The target is a tetratricopeptide repeat-containing protein from Prevotella communis.

Target sequence: MASIYYIDRIGKYQLACQCAEYAYNMEPDDDLNVYTYACSLYYVGRLDESLSLFLKISSKDINAIAYGEHGEGILYAKALINDSIYMMGVICQDKHQYNEAKEHFMKHLANRRRGQFSDFTKKQVMSHITSITKK

Starting nanobody, numbered sequentially along the chain: QVQLQESGGGLVEAGGSLRLSCLGSGLILSLNVVGWFRQAPGKEREFVASILTRGGNTNYADSVKGRFTISRDNAKNTVYLQMSSLKPEDTAVYYCAGHDIFGNEVWGQGTQVTVSS

Every structure and every effect on binding described here came from computation, not from an experiment.

## Design 1: R54I

Here's the takeaway for R54I, in the binder's CDR2 loop: predicted binding deteriorated. The change replaced a long, positively charged side chain with a shorter, branched hydrophobic one. Neither this design nor the starting nanobody could be placed on the target with confidence, so there were no reliable contacts to explain the difference. The starting nanobody remained the running best.

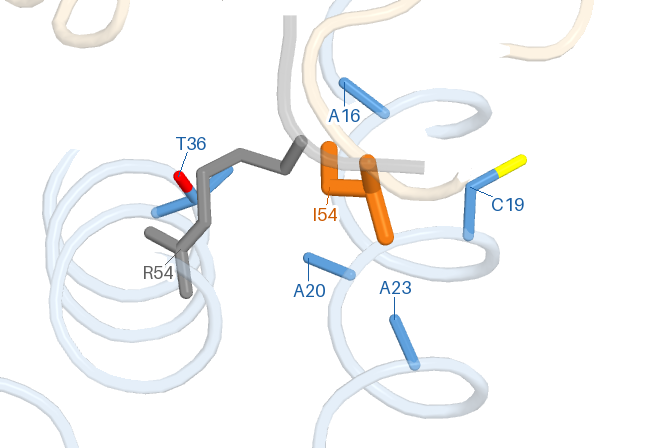
R54I with the old binder laid onto the new pose, showing the old side chain in gray, the new one in orange, and target residues A16, C19, A20, A23 and T36 in blue. In every panel, a dashed line is a polar contact in that particular model; the text goes by what most predictions agree on, which may be fewer bonds.

## Design 2: S30K

For S30K, in CDR1, the computed call was far better. With serine here, the binder had no dependable position on the target. With lysine, it settled into a defined pose: K30 formed salt bridges with the target's D83 and D119, hydrogen-bonded to Y35, and packed against Y35 and D119.

Lysine carries a positive charge at the end of a flexible hydrocarbon chain, which probably let it lie along the tyrosine and reach acidic groups that serine could not. S30K became the running best.

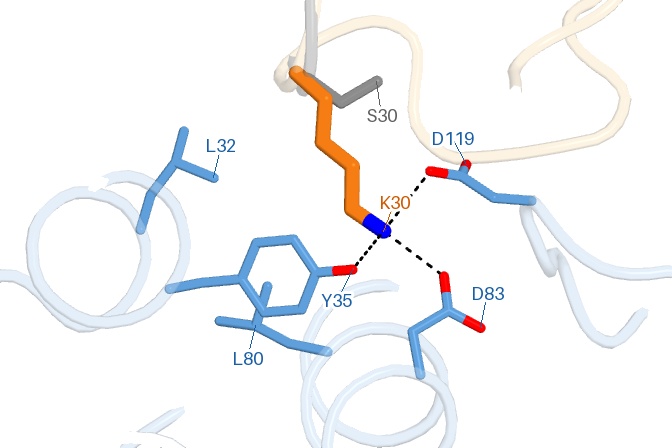
S30K with target residues L32, Y35, L80, D83 and D119.

## Design 3: F102V

Versus the running best, the F102V variant was predicted to be the weaker binder. In CDR3, F102 had rested against the target's Y13, A16 and Y43, a helical patch that offers aromatic rings and a methyl group. Valine still met the tyrosines but lost A16, and the pose shifted. The smaller side chain probably could not cover the patch as the phenyl ring had, and F102 stayed.

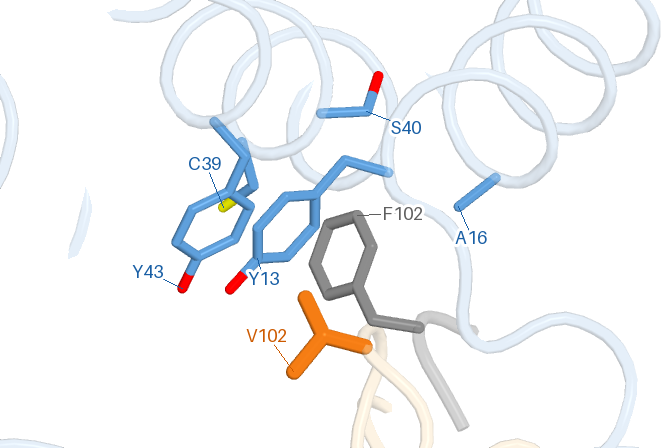
F102V with target residues Y13, A16, C39, S40 and Y43.

## Design 4: L29A+K30N

The binder bearing L29A+K30N was predicted to engage the target far less tightly than the running best did. In CDR1, L29 had packed against the target's L32, E72 and Y76, while its neighbour K30 paired with the target's D83 and D119. After the changes, no reliable pose remained.

Alanine offers much less hydrophobic surface than leucine, and asparagine lacks lysine's reach and charge. Either loss could have mattered, but this design did not separate them. Both changes were dropped.

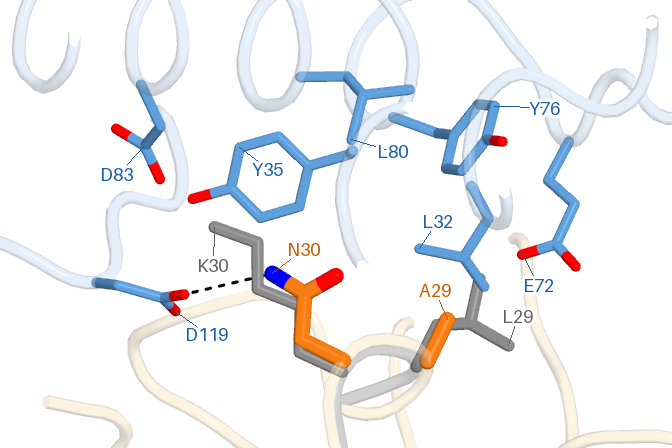
L29A+K30N with target residues including L32, Y35, E72, Y76, D83 and D119.

## Design 5: K30F

The takeaway for K30F was that predicted binding deteriorated sharply. Phenylalanine did find a place on the target, against L32, Y35, L80 and D119. However, it could make neither lysine's salt bridges to D83 and D119 nor its hydrogen bond to Y35. Nonpolar packing appeared to be a poor substitute for charge pairing at this acidic spot, and K30 was retained.

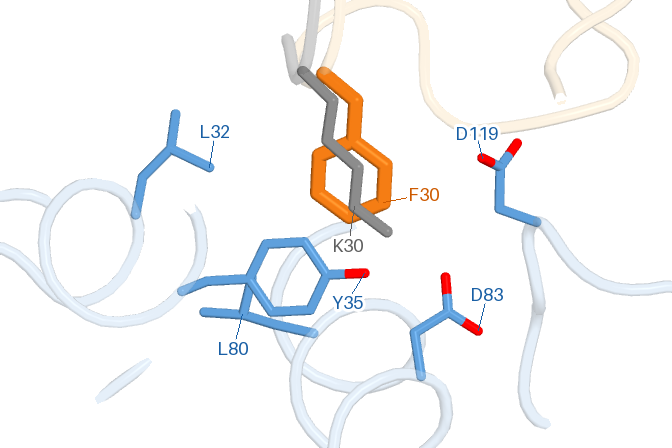
K30F with target residues L32, Y35, L80, D83 and D119.

## Design 6: G26R

For G26R, the computed call was far worse. This CDR1 glycine had only brushed the target loop containing F117, S118 and D119, yet with arginine the binder lost its well-defined pose.

A lightly contacting glycine is not necessarily free to change. It lets a backbone approach closely and adopt angles that other residues disfavor, so arginine may have crowded the target loop or bent CDR1 out of shape. G26 stayed.

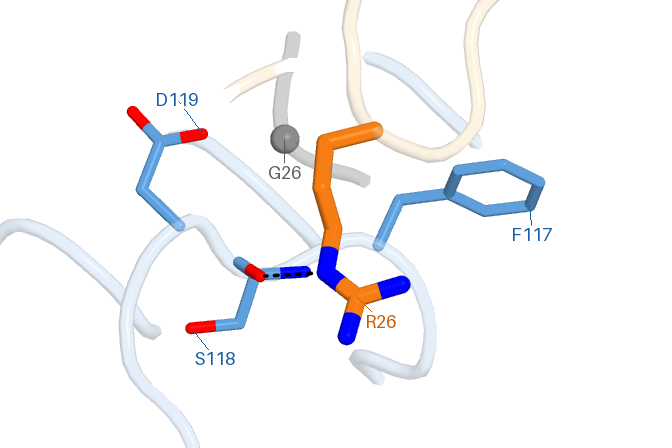
G26R with target residues F117, S118 and D119.

## Design 7: G26R+L29R

Versus the running best, the G26R+L29R variant was expected to be a much weaker binder. Long, charged side chains replaced both the glycine beside the target's F117–D119 loop and the leucine lying against its L32, E72 and Y76. No trustworthy pose emerged. Because G26R had done similar damage alone, the result said little about L29R itself. Neither change was kept.

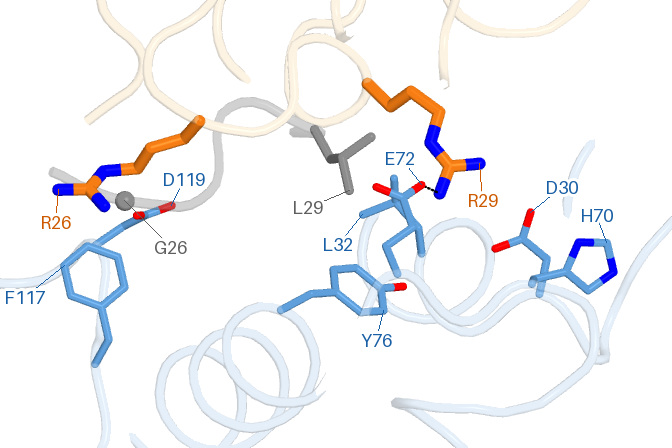
G26R+L29R with target residues including L32, E72, Y76, F117 and D119.

## Design 8: F102M

The binder bearing F102M was modelled as holding the target less tightly than the running best did. Methionine preserved the packing with the target's Y13, A16 and Y43, and even added a backbone hydrogen bond to K12, so the contacts alone did not explain the decline.

Taken with the valine result, this suggested that a broad, rigid aromatic ring suits the tyrosine-lined patch better than a small or flexible hydrophobic side chain. F102 stayed again.

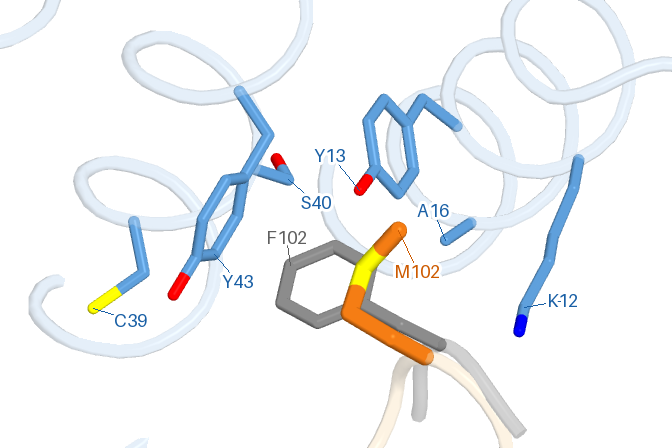
F102M with target residues including K12, Y13, A16 and Y43.

## Design 9: I101Q+N104E

Here's the takeaway for I101Q+N104E, both in CDR3: predicted binding improved. I101 had packed against the target's A16 and T36. Glutamine gave up A16 but stayed against T36 and hydrogen-bonded to its backbone, something isoleucine's hydrocarbon side chain cannot do. Binder position 104 made no consistent contact as either asparagine or glutamate.

The new hydrogen bond was a plausible source of the gain, but neither change was tried alone, so the credit belonged to the pair. Both joined S30K in the new running best.

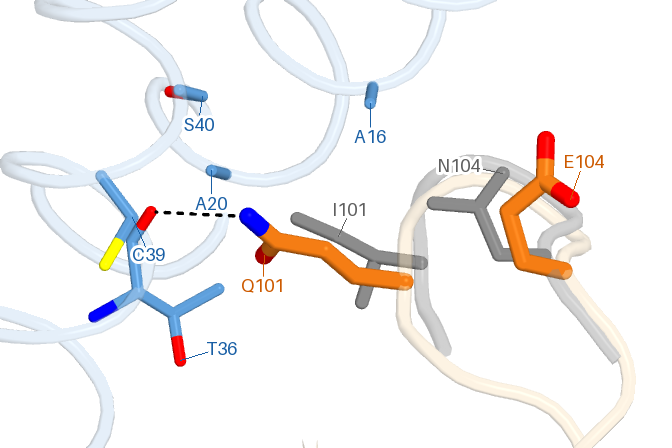
I101Q+N104E with target residues A16, A20, T36, C39 and S40.

## Design 10: R54M

The computed call on R54M was far worse. In the running best, CDR2's R54 formed a salt bridge with the target's D30 and leaned against L32. Methionine, though also long and flexible, held no lasting contact with the target. Arginine's charge probably tethered the side chain where it could also pack, a reading consistent with the earlier decline for uncharged isoleucine. R54 was retained.

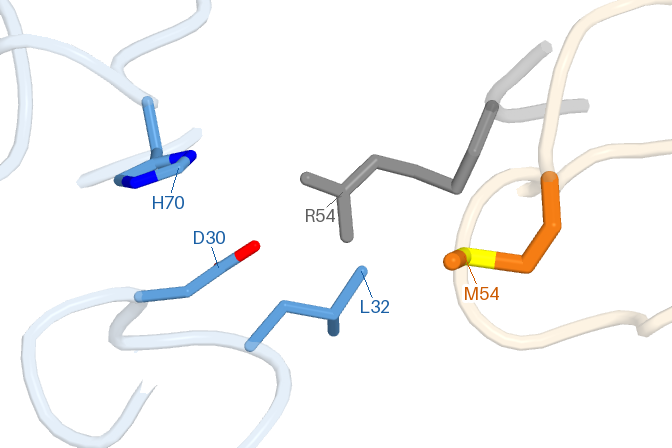
R54M with target residues D30, L32 and H70.

## Design 11: L29R

Against the running best, the L29R variant was predicted to bind more weakly. L29 had been packing against the target's E72 and Y76. Arginine kept the contact with E72, added a salt bridge to it and reached L32, but left Y76. Elsewhere, the binder's framework residue R72 gained a salt bridge with the target's E72, while the binder's R54 lost its packing against L32.

The added charge pairing apparently did not repay the lost packing, perhaps because exposed salt bridges must compete with water. The change was dropped.

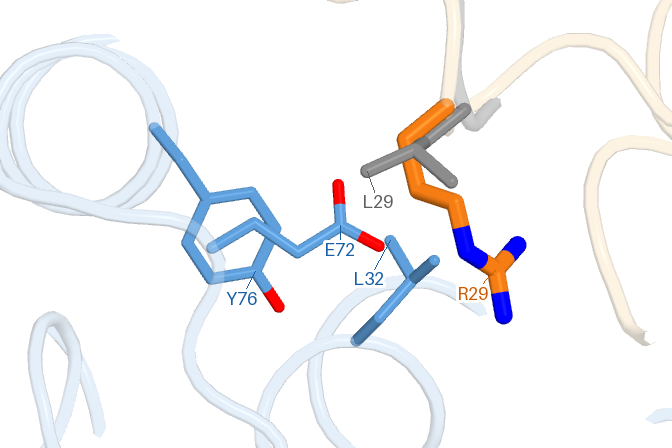
L29R with target residues L32, E72 and Y76.

## Design 12: K30F

The binder bearing K30F, this time alongside Q101 and E104, was predicted to engage the target far less tightly than the running best did. The change again removed the amino group that had bonded with the target's Y35, D83 and D119, and now the binder could not be placed reliably at all. The altered CDR3 did not appear to make that charge dispensable, and K30 stayed.

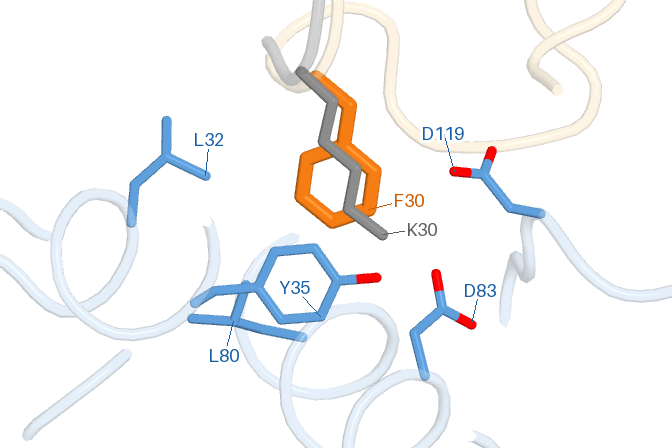
K30F with target residues L32, Y35, L80, D83 and D119.

## Design 13: L29Y

The takeaway for L29Y was a large drop in predicted binding. Leucine had fitted against the target's E72 and Y76, whereas tyrosine left the pose uncertain. An aromatic ring might seem a natural partner for Y76, but tyrosine is longer and more rigid than leucine and ends in a polar hydroxyl. It may simply have fitted the space poorly. L29 was kept.

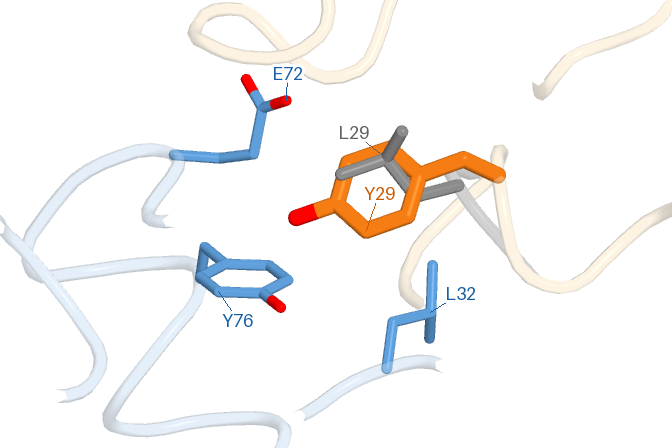
L29Y with target residues L32, E72 and Y76.

## Design 14: L27W+L29V

For L27W+L29V, the computed call was far worse. Both CDR1 leucines had touched the target's Y76, with L27 also meeting A79 on the same helix and L29 meeting E72. With one enlarged and the other shortened, the binder had no convincing pose. Tryptophan may have been too bulky, or valine too short, but their effects could not be told apart. Both leucines stayed.

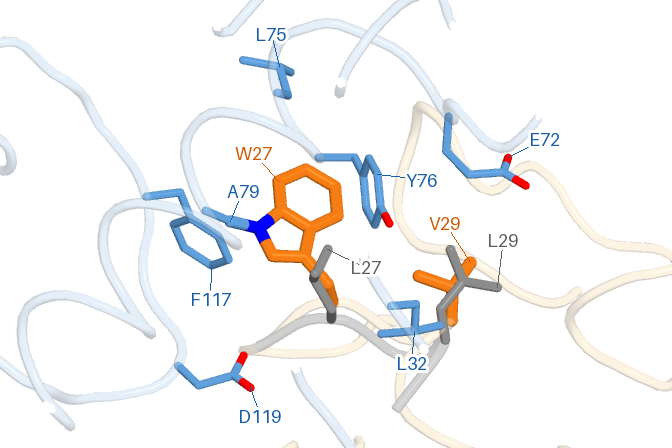
L27W+L29V with target residues including E72, L75, Y76, A79 and F117.

## Design 15: L27F

Versus the running best, the L27F variant was expected to be by far the weaker binder. Leucine's packing against the target's Y76 and A79 gave way to an unreliable pose. Since phenylalanine is also hydrophobic, shape was the likelier problem: a flat ring may not settle against the helix as a branched leucine does. The change was not carried forward.

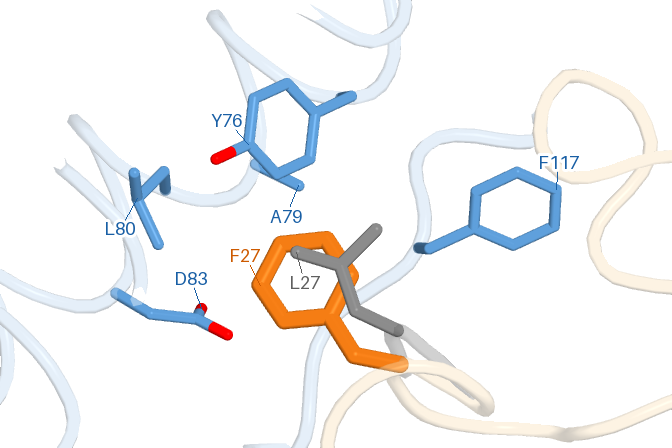
L27F with target residues Y76, A79, L80, D83 and F117.

## Design 16: G26A+L29G

The binder bearing G26A+L29G was modelled as gripping the target much less tightly than the running best did. Its A26 packed against the target's S118 and D119, which glycine had only grazed. Its G29, however, lost leucine's contacts with E72 and Y76 and merely skimmed L32. Elsewhere, the binder's L27 reached the target's L80, and the binder's R72 formed a salt bridge with E72.

Losing the leucine side chain, and perhaps loosening CDR1, plausibly outweighed those gains, although alanine could also have done harm. Neither change was kept.

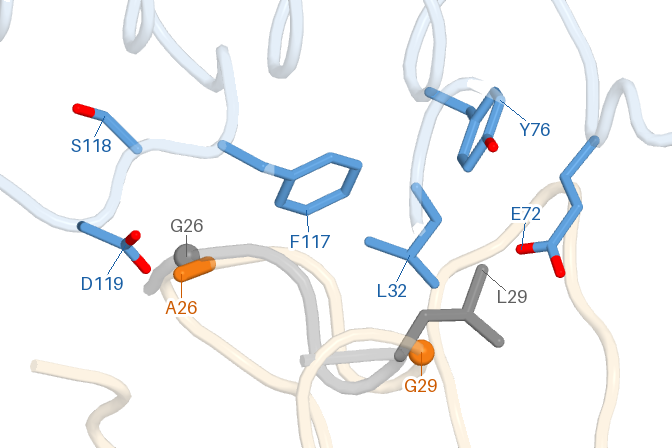
G26A+L29G with target residues L32, E72, Y76, F117, S118 and D119.

## Design 17: K30W

Here's the takeaway for K30W: predicted binding fell steeply. Tryptophan put a large, neutral ring system where lysine had paired with the target's D83 and D119 and hydrogen-bonded to Y35. No dependable pose remained. As with phenylalanine, lost charge was a likely cause, possibly compounded by bulk. The running best was unchanged.

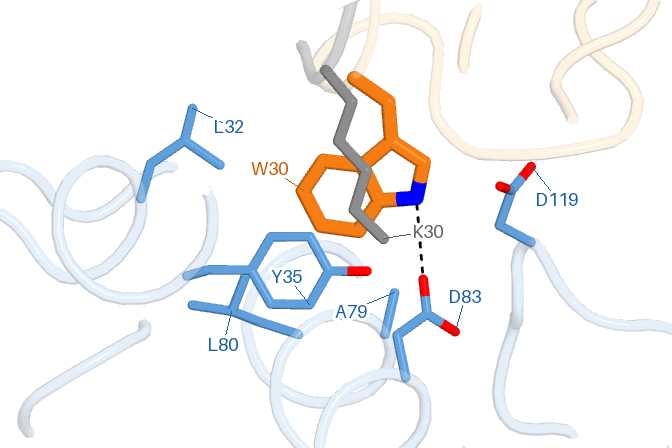
K30W with target residues including Y35, A79, L80, D83 and D119.

## Design 18: K30R

For K30R, the computed call was better. Arginine kept the salt bridge with the target's D119 and the packing against Y35. It gave up the bridge to D83, and hydrogen-bonded to T36 instead of Y35. Nearby, the binder's G26 gained a backbone-to-backbone hydrogen bond with the target's S118, and the binder's L27 gained packing against L80 and F117.

Arginine spreads the same positive charge over a broader, flat group, which may have let CDR1 sit more snugly on the target. K30R was carried forward.

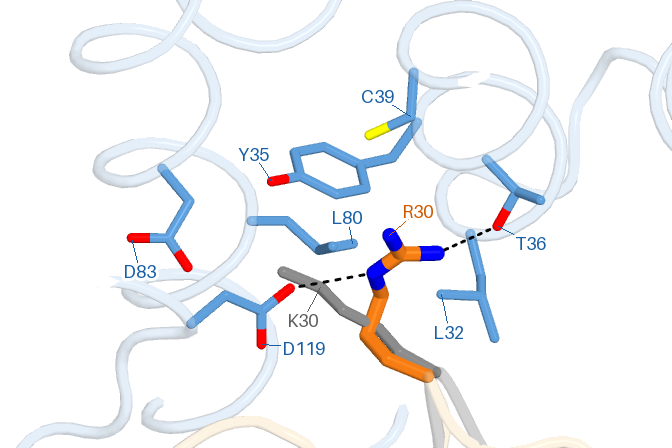
K30R with target residues including Y35, T36, L80, D83 and D119.

## The overall best design

Design 18 was the best overall. It differed from the starting nanobody by S30R+I101Q+N104E and was predicted to bind far better, with a confidently modelled interface.

Final sequence: QVQLQESGGGLVEAGGSLRLSCLGSGLILRLNVVGWFRQAPGKEREFVASILTRGGNTNYADSVKGRFTISRDNAKNTVYLQMSSLKPEDTAVYYCAGHDQFGEEVWGQGTQVTVSS

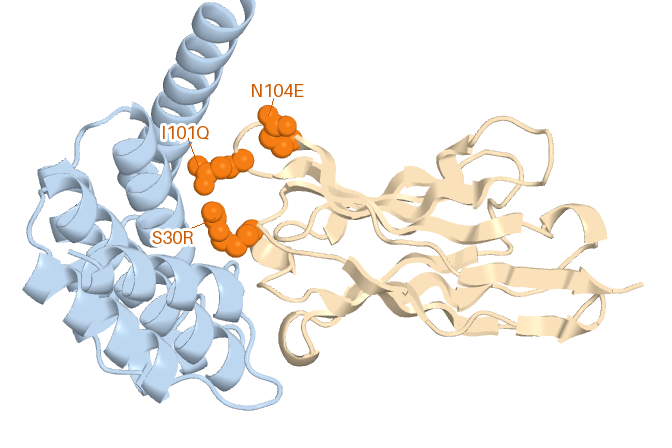
The whole final complex, with the target in pale blue, the binder in pale orange and the side chains of S30R+I101Q+N104E as orange spheres.

## What this target wants from a binder

Above all, the predictions favored a long, positively charged side chain at binder position 30, beside the target's Y35 and D119. Arginine did better than lysine, while serine and aromatic residues did far worse. They also favored arginine at binder position 54, facing the target's D30 and L32.

The rest of CDR1 appeared to depend on shape. Leucine was preferred at binder positions 27 and 29, around the target's Y76, and glycine at position 26. In the final model, the backbones of the binder's S25 and G26 hydrogen-bonded to that of the target's S118, and the binder's Q1 did the same with D119. Framework residues N74 and N77 added packing against the target's E72 and F117, respectively, although no framework position was varied.

In CDR3, the predictions favored phenylalanine at position 102, against the target's Y13, A16, S40 and Y43. The binder's Q101 and E104 were favored as a pair: Q101 bonded to the backbone of the target's T36, and E104, initially without a steady partner, formed a salt bridge with K12 in the final model.

By these predictions, the changes to avoid in the binder were removing the positive charge at 30 or 54, putting a bulky residue at 26, enlarging L27, replacing L29, and trading the ring at 102 for a smaller or more flexible side chain.